The target is a DUF3502 domain-containing protein from Clostridia.

Target sequence: MSIGCIPQKDLGFSFDMTPVQTEYAQMQAVEQEYFNPITNGLVEYDEAIDEALKKLDEAGIDCFLEEYQKQFNAFYESKNK

Starting antibody Fv, with its heavy chain (HC) and light chain (LC) each numbered sequentially: VH: QVQLVQSGAEVKKPGSSVKVSCKASGGSISRSAVSWVRQAPGQGLEWMGWIIPYYDSINYAQKFQGRVIITADESSNTAYMELNSLKSEDTAVYYCAKLDDSYSGSSRRLYFFGLDIWGQGTMVTVSS VL: DIVLTQTPLSLPVSLGDQASISCRSSQSKPLFPGMAIRHWYLQKPGQSPKLLIYKVSRRASGVPDRFSGSGSGTDFTLKISRVEAEDLGVYFCSQEDIFGITTFGAGTKLELK

Backbone model:
């Protein structure tokens, strides 16, 4: 089955975080600690973005995206019979 | 030194389909997204979708969901975009694009680096 | 959902002028909105687009240092310190989210007065 991201307009799909709850929580923490200061203008992108992206990898974004793709594919197939 | 070479221009009638190819050389298409972007004459850029062949992972822009099929053949190092039920407003130049392989790695986030390598474009004209 | 608004849509200049192009996003998706990343592209007449600036402020290979990108939140800017003839064309901003969904702005045509 496909691994990756499918951010689709909502067709009634509801993502269940349970299989990736740890990765989700870690990604939320990375967003708050490393990304939000950049996007809120407290630090410069060029100075901080590489570390932020490294922390995102360590938080398990690939695992999170794999699960998201899996659930969306199953949902999409059930809607299309 | 990755290069993307696309198939030639096509003239199509409304209601038909087109399949554009995008062959990579100097690097593999396997582990990074190959994106498809179109541009109607005199208009801006419109993202259509991408594929990461290694993961068989595909994403379509909502506008094209149900009409576009993006595939890849890793053995020929070629990506494809098929657009069905063509209309006159589908007249556009269709580009494939990807991140330079020098940024390729083990992470899907490599598509956060923008689209560095672009094909030459394929003009698709839909006219009655 | 996401609309990238570029301002201005047309920017007439004289060679040697400083030029500034803005890109503003309307709204982010609910998941991880702080992780969306901006890029800039230049398309010269008859050519494919070329990546100019990635990750908000980094110049792509071969891009001269007269180009700079900056921004925060929803407001991003591309500046050209001294416009040269080779800089003429259409500039597109883009946003990429964690899912790889890309949105382009409508473009800003940099042209001679």
């Amino acid at each position: 089955m496909s691994i990756g991201c499918i951010p689709q307009k909502d067709l009634g799909f509801s993502f269940d975080m349970t299989p990736v709850q740890t990765e989700y929580a870690q990604m939320q923490a990375v967003e708050q600690e490393y990304f939000n200061p950049i996007t809120n203008g407290l630090v410069e992108y060029d100075e901080a973005i590489d570390e932020a992206l490294k922390k995102l990898d360590e938080a398990g974004i690939d695992c999170f995206l794999e699960e998201y793709q899996k659930q969306f594919n199953a949902f999409y197939e059930s809607k299309n019979k | 030194q990755v290069q993307l070479v696309q198939s030639g221009a096509e003239v199509k009638k409304p209601g038909s389909s087109v399949k554009v190819s995008c062959k990579a050389s100097g690097g593999s298409i396997s582990r990074s997204a190959v994106s498809w972007v179109r541009q109607a004459p005199g208009q801006g850029l419109e993202w259509m979708g991408w594929i990461i062949p290694y993961y068989d992972s595909i994403n379509y822009a909502q506008k094209f969901q149900g009409r576009v099929i993006i595939t890849a053949d890793e053995s020929s190092n070629t990506a494809y975009m098929e657009l069905n039920s063509l209309k006159s407003e589908d007249t556009a130049v269709y580009y494939c694009a990807k991140l330079d392989d020098s940024y390729s790695g083990s992470s899907r986030r490599l598509y956060f680096f923008g689209l560095d390598i672009w094909g030459q474009g394929t003009m698709v004209t839909v006219s009655s | 959902d996401i609309v990238l608004t570029q301002t201005p849509l047309s920017l007439p200049v004289s060679l040697g002028d400083q030029a500034s192009i803005s890109c503003r996003s309307s709204q982010s998706k609910p998941l991880f909105p702080g992780m969306a990343i901006r890029h800039w592209y230049l398309q010269k007449p008859g050519q494919s687009p070329k990546l100019l600036i990635y990750k908000v402020s980094r110049r792509a290979s071969g891009v001269p240092d007269r180009f700079s990108g900056s921004g925060s939140g929803t407001d991003f800017t591309l500046k050209i310190s001294r416009v040269e003839a080779e800089d003429l064309g259409v500039y597109f901003c883009s946003q990429e989210d964690i899912f790889g969904i890309t949105t382009f702005g409508a473009g800003t045509k940099l042209e001679l007065k």

Every structure here is a computer model, and every verdict on binding is a prediction drawn from it rather than a measurement.

What happens when the starting design takes HC R108P in CDR-H3 and LC F99W in CDR-L3? The pair is predicted to be deleterious. HC Arg108 lies against target Asp62 and hydrogen-bonds to it through the backbone, while proline, which has no backbone NH, makes no lasting contact. LC Trp99 keeps the phenylalanine's contacts with target Phe64, Leu65 and Tyr68 but trades Pro7 for Ile6, and LC Ile101 also leaves Pro7. Either mutation could be responsible, and the starting design remains the current lead.

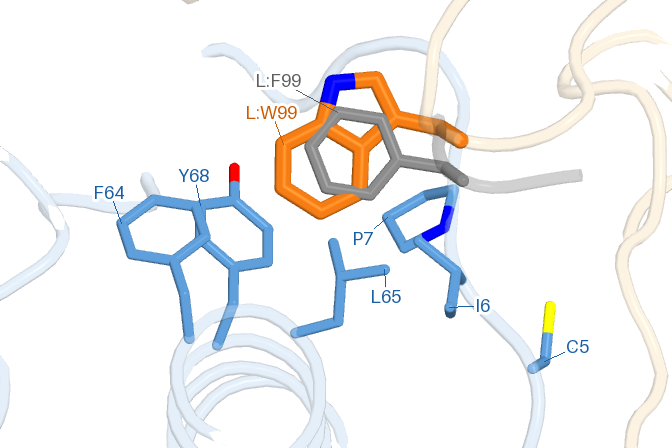
LC F99W near target Ile6, Pro7, Phe64, Leu65 and Tyr68, with the old side chain in gray, the new one in orange and target residues in blue. The close-ups each come from a single predicted structure, whose polar contacts are dashed; the text counts only contacts that most of the models share.

How does LC P30L, in CDR-L1, fare? It is predicted to bind better and becomes the current lead. The proline has no consistent contact with the target, and the leucine only grazes target Cys5. So light a touch explains little, though removing proline's constraint may let the loop settle more favorably.

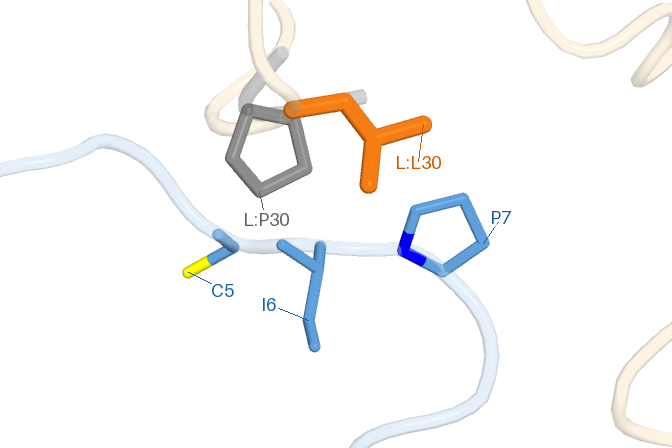
LC P30L beside target Cys5, Ile6 and Pro7.

What about HC R109F in CDR-H3 together with LC M35F in CDR-L1? By the model, this variant is less likely to bind, and it is dropped. HC Phe109 still rests on target Ile61 but cannot form the arginine's salt bridge with Asp57. LC Phe35 meets target Glu31, Phe35 and Leu56, just as the methionine does. The lost charge pair or the stiffer ring at LC 35 might be the cost, but the trial cannot separate them.

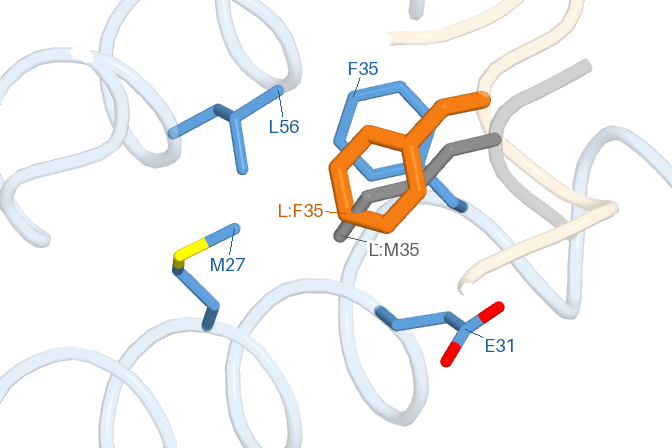
LC M35F among target Met27, Glu31, Phe35 and Leu56.

What does LC I98L do in CDR-L3? It is predicted to be deleterious, so the isoleucine stays. LC Ile98 sits against target Ile61, whereas leucine only brushes Met27, Ile61 and Leu65. The two side chains are the same size, which suggests that the position of the branch matters here.

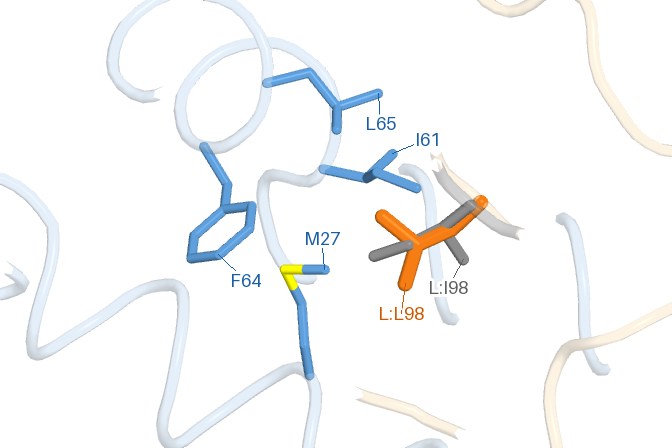
LC I98L with target Met27, Ile61, Phe64 and Leu65.

How do the CDR-H2 mutations HC S57Q and HC I58T compare with the current lead? They are predicted to be neutral and are not kept. HC Ser57 touches target Gln69, and the backbone of HC Ile58 hydrogen-bonds to it. Neither replacement holds a contact, while LC Met35 gains one with target Val30. The links to Gln69 appear dispensable, unless that gain offsets them.

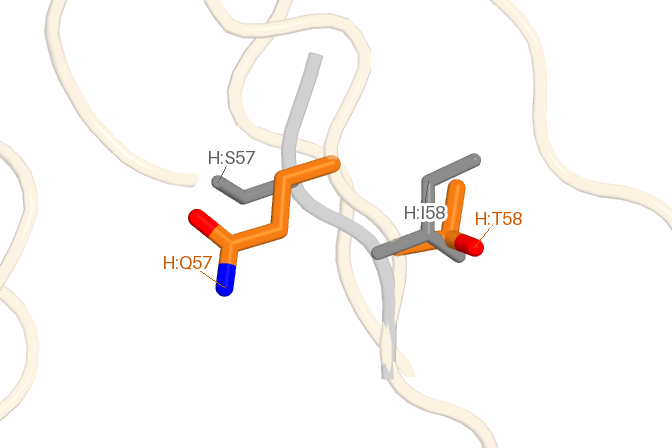
HC S57Q and HC I58T, with the old binder laid onto the new pose and no target residue near enough to draw.

What follows from LC F32V and LC I37T, both in CDR-L1? The variant is predicted to bind far worse, cannot be placed reliably on the target, and is discarded. In the current lead, LC Phe32 nestles among target Tyr24, Met27, Gln28, Glu31 and Phe64, while LC Ile37 only skims Tyr45 and Ile49. Losing the ring is the likelier cause, since valine cannot cover as much surface, but neither mutation is tested alone.

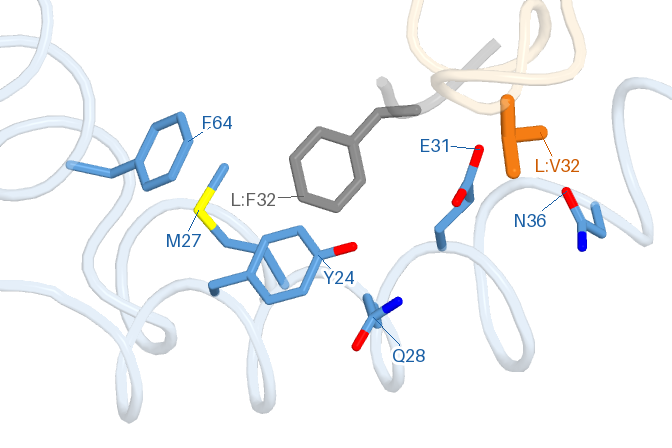
LC F32V near target Tyr24, Met27, Gln28, Glu31 and Phe64, with the variant laid onto the earlier design's pose.

What comes of pairing HC R109Y in CDR-H3 with LC K29P in CDR-L1? The pair is predicted to be beneficial, and both enter the current lead. HC 109 gives up its salt bridge with target Asp57 and its contact with Ile61, and the tyrosine leans on Leu65 instead. LC 29 loses a backbone hydrogen bond to target Cys5.

The pose shifts, bringing hydrogen bonds from HC Ser107 to target Asp62 and from LC Arg58 to the backbone of target Asp46, and setting LC Phe99 against target Ile6. The gain may come from this new seating, and it shows that the Asp57 salt bridge is not essential.

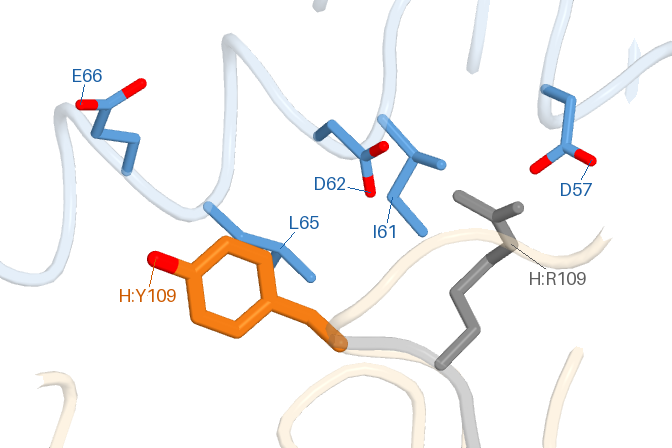
HC R109Y with target Asp57, Ile61, Asp62, Leu65 and Glu66.

How does the model judge HC R108K in CDR-H3? Binding is predicted to be worse, and the arginine is retained. The lysine forms a salt bridge with target Asp57, but the backbone hydrogen bond to Asp62 disappears and the pose moves. HC Gln65 leaves target Tyr76, LC Ile98 leaves target Ile61, and LC Arg58 loses its bond to the target Asp46 backbone. The new charge pair apparently does not repay these losses.

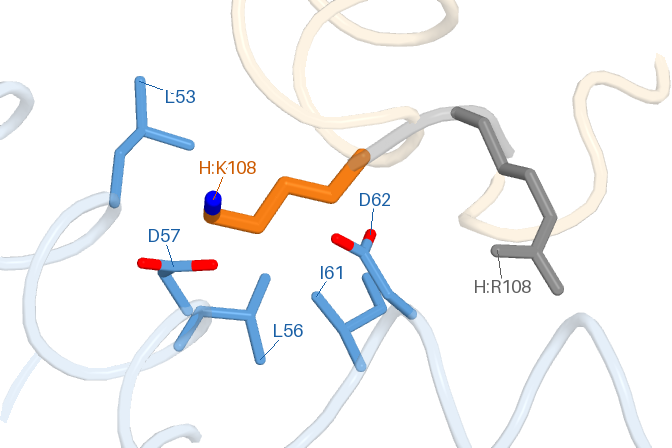
HC R108K near target Asp57, Ile61 and Asp62, with the old binder laid onto the new pose.

What is the effect of LC V56A in CDR-L2? It is predicted to be neutral, leaving the current lead unchanged. Alanine touches target Tyr45 as valine does, so a small nonpolar side chain seems sufficient.

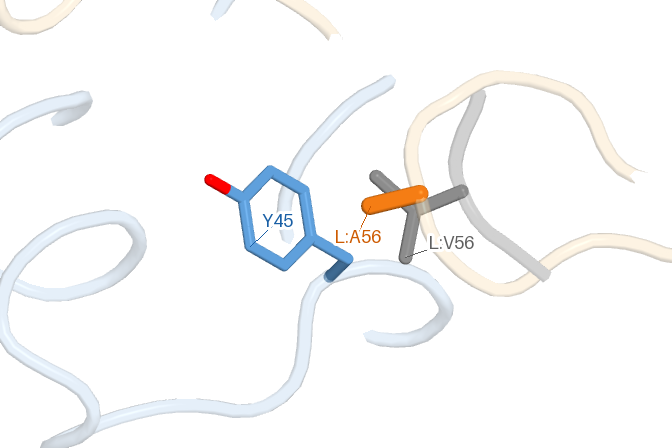
LC V56A beside target Tyr45.

What happens with HC Y109L in CDR-H3 plus LC G34W in CDR-L1? This design is far less likely to bind, by the model, and is set aside with no dependable pose. In the current lead, HC Tyr109 contacts target Leu65, and the backbone of LC Gly34 hydrogen-bonds to target Glu31. A bulky, rigid tryptophan may not fit where glycine sits, though this trial alone cannot assign the blame.

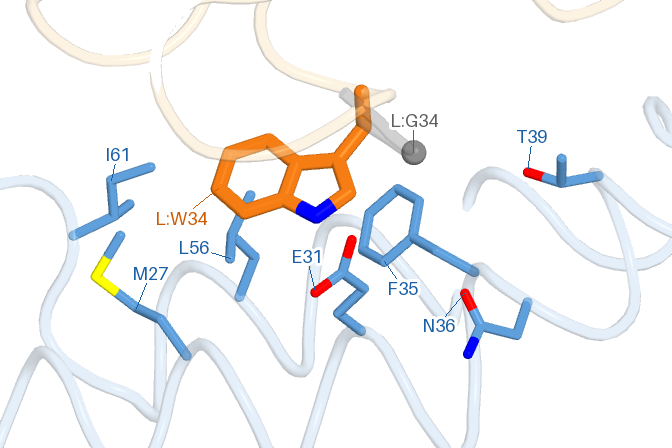
LC G34W near target Glu31, Phe35, Asn36 and Thr39.

How do HC S106F in CDR-H3 and LC I98L in CDR-L3 fare together? They are predicted to bind worse, and neither is adopted. HC Ser106 grazes target Asp57, while the phenylalanine finds no regular partner. LC Leu98 now lies against target Ile61 and Leu65.

The pose shifts, so that HC Tyr60 and HC Val68 replace HC Gln65 at target Tyr76, and LC Leu31 reaches target Tyr24. HC Ser107 and HC Arg108 both lose their hydrogen bonds to target Asp62, which is a plausible cost. LC I98L may contribute, since it is also unfavorable alone.

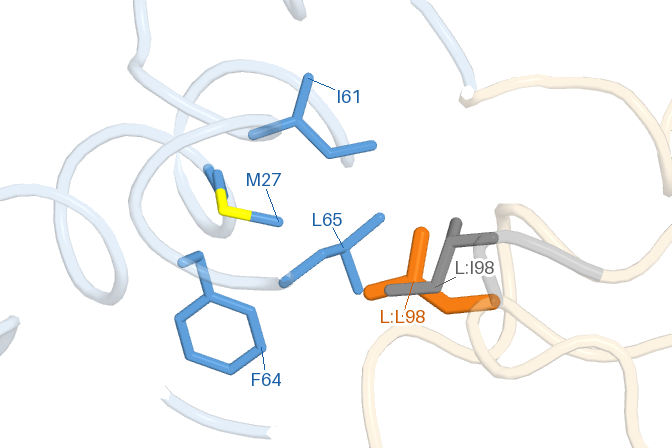
LC I98L among target Met27, Ile61, Phe64 and Leu65.

What about HC Y109L in CDR-H3 plus LC G34R in CDR-L1? This combination is predicted to bind better and takes over as the current lead. HC Leu109 lets go of target Leu65. LC Arg34 exchanges glycine's backbone bond to target Glu31 for hydrogen bonds to Asn36, Thr39 and Asn40, and lies along Thr39. Elsewhere, HC Ile58 and HC Tyr60 engage target Gly4, LC Ile37 settles on target Ile49, and LC Phe32 slips off target Phe64.

The tryptophan variant also carries HC Y109L, so the gap between the two comes from LC 34. A flexible hydrogen-bond donor probably suits this polar patch far better than a large ring.

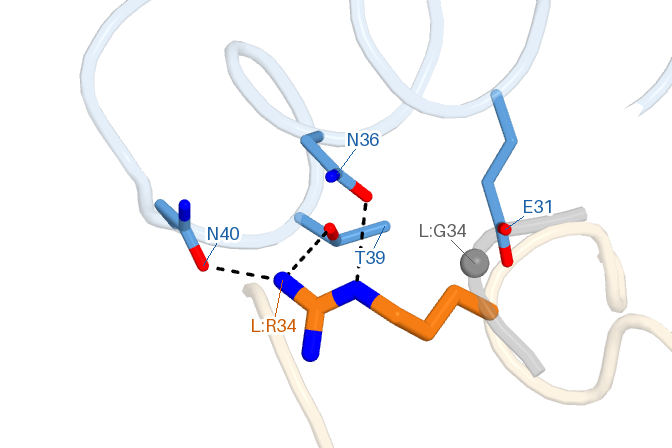
LC G34R with target Glu31, Asn36, Thr39 and Asn40.

What does LC L31P do in CDR-L1? The prediction is neutral, and the leucine stays. Proline keeps the contact with target Phe64 and swaps Met17 for Tyr68. LC Leu30 gains target Pro7, while HC Ile58 leaves target Gly4 and LC Arg34 no longer lies along target Thr39. These exchanges seem to cancel out.

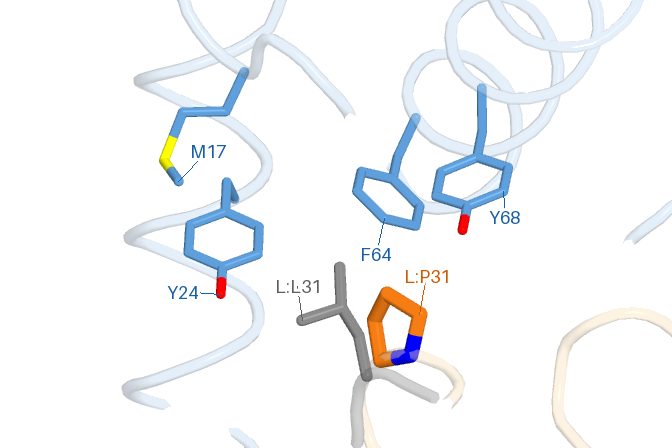
LC L31P near target Met17, Tyr24, Phe64 and Tyr68.

How does LC R58G, in CDR-L2, turn out? It is predicted to be strongly deleterious and is rejected. The arginine forms salt bridges with target Asp46 and Asp50 and a hydrogen bond to the Asp46 backbone, whereas glycine merely skims Tyr45. LC Arg34 also loses target Thr39 and Asn40, and LC Asp1 comes near the like-charged target Asp10. New contacts from HC Leu109 to target Leu53 and LC Phe32 to target Phe64 do not compensate. This lone mutation points to LC Arg58 as an anchor on the acidic patch.

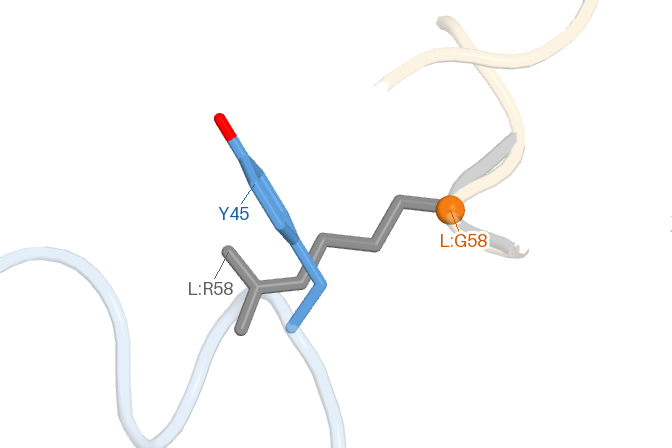
LC R58G beside target Tyr45, with the old binder laid onto the new pose.

What results from HC S57H in CDR-H2 with LC R34S in CDR-L1? The model makes this variant less likely to bind, so the current lead stands. Unlike the serine it replaces, HC His57 engages the target, hydrogen-bonding to Glu66 and touching Gln69. LC Ser34 bonds to target Glu31, Asn36 and Thr39 and touches Phe35, but misses Asn40. Meanwhile HC Ile58 and HC Tyr60 lose their links to target Gly4, and LC Leu31 leaves target Phe64. The losses may outweigh the local gains, with neither mutation singled out.

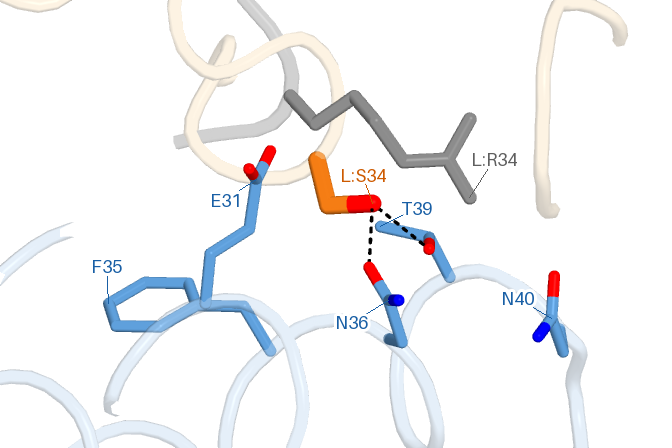
LC R34S among target Glu31, Phe35, Asn36, Thr39 and Asn40.

What happens with HC N59M in CDR-H2 and LC F32L in CDR-L1? Predicted binding is far worse, no trustworthy pose emerges, and both are discarded. In the current lead, HC Asn59 hydrogen-bonds to the target backbone at Gly4 and Ile6, and LC Phe32 covers target Tyr24, Met27, Gln28 and Glu31. Methionine lacks asparagine's amide and leucine lacks the flat ring, so either loss could matter.

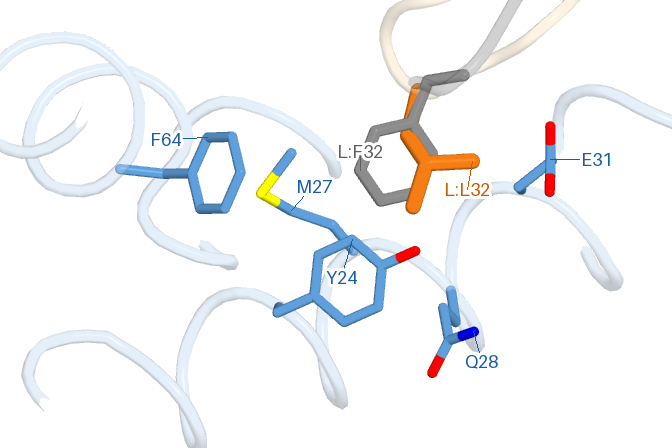
LC F32L with target Tyr24, Met27, Gln28, Glu31 and Phe64.

How do LC L30Y and LC I37V, both in CDR-L1, compare? They are predicted to be deleterious and are not carried forward. LC Leu30 only brushes target Pro7, Gln8 and Lys9, while tyrosine presses on Pro7 and Gln8 and hydrogen-bonds to Gln8. The shorter LC Val37 loses target Ile49 and just grazes Tyr45 and Leu53.

Contacts appear at target Cys5, Pro7 and Glu66, but HC Tyr60 loses its backbone bond to target Gly4, HC Gln65 leaves target Cys5, and LC Leu31 leaves target Phe64. The cost could lie in this rearrangement or in the looser fit at LC 37.

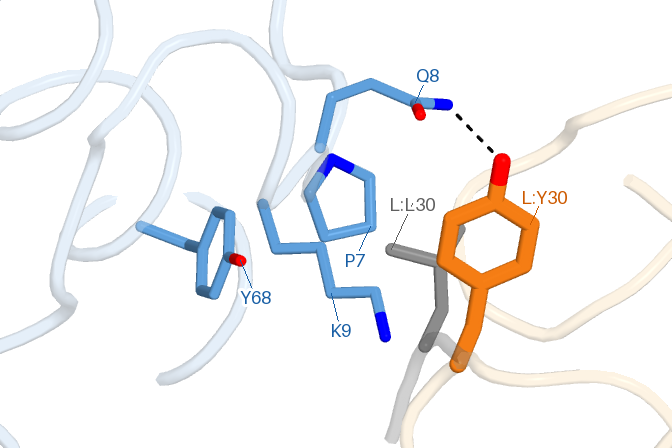
LC L30Y near target Pro7, Gln8, Lys9 and Tyr68.

The best design overall carries LC K29P, LC P30L, LC G34R and HC R109L. It is predicted to bind far better than the starting design, with moderate confidence in the modeled interface.

Final sequence: VH: QVQLVQSGAEVKKPGSSVKVSCKASGGSISRSAVSWVRQAPGQGLEWMGWIIPYYDSINYAQKFQGRVIITADESSNTAYMELNSLKSEDTAVYYCAKLDDSYSGSSRLLYFFGLDIWGQGTMVTVSS VL: DIVLTQTPLSLPVSLGDQASISCRSSQSPLLFPRMAIRHWYLQKPGQSPKLLIYKVSRRASGVPDRFSGSGSGTDFTLKISRVEAEDLGVYFCSQEDIFGITTFGAGTKLELK

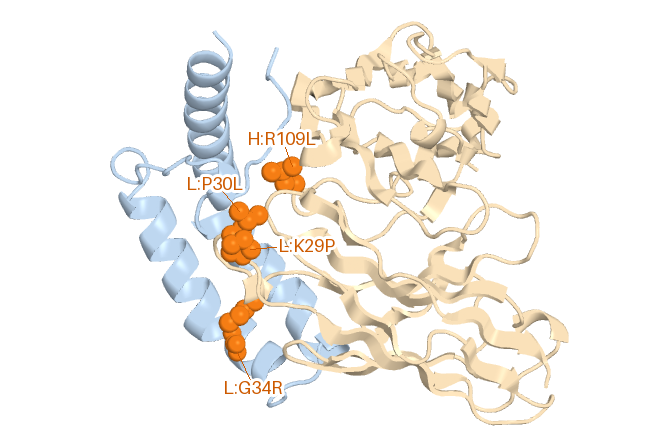
The whole final complex, with the target in pale blue, the binder in pale orange and side chains that differ from the start as orange spheres.

The predictions favor a binder that meets this target's helices largely through the light chain. The clearest preference is arginine at LC 58, which joins LC Lys55 at the acidic patch of target Asp46 and Asp50. At LC 34, arginine suits target Asn36, Thr39 and Asn40, and tryptophan is best avoided. The favored nonpolar contacts are LC Phe32 by target Tyr24 and Met27, LC Met35 by target Phe35 and Leu56, LC Ile98 on target Ile61, and LC Phe99 by target Phe64, Leu65 and Tyr68. Of these, only LC 98 is tested alone, although both designs with a smaller residue at LC 32 lose a reliable pose. Leucine is preferred to proline at LC 30, while LC 31 tolerates proline and LC 56 tolerates alanine.

On the heavy chain, the predictions favor keeping HC Ser107 and HC Arg108 bonded to target Asp62, and HC Asn59 and HC Tyr60 paired with the target backbone around Gly4. HC 109 needs no positive charge. They disfavor lysine at HC 108, leucine at LC 98, stripping the side chain from LC 58, and new local contacts that come at the expense of established ones elsewhere.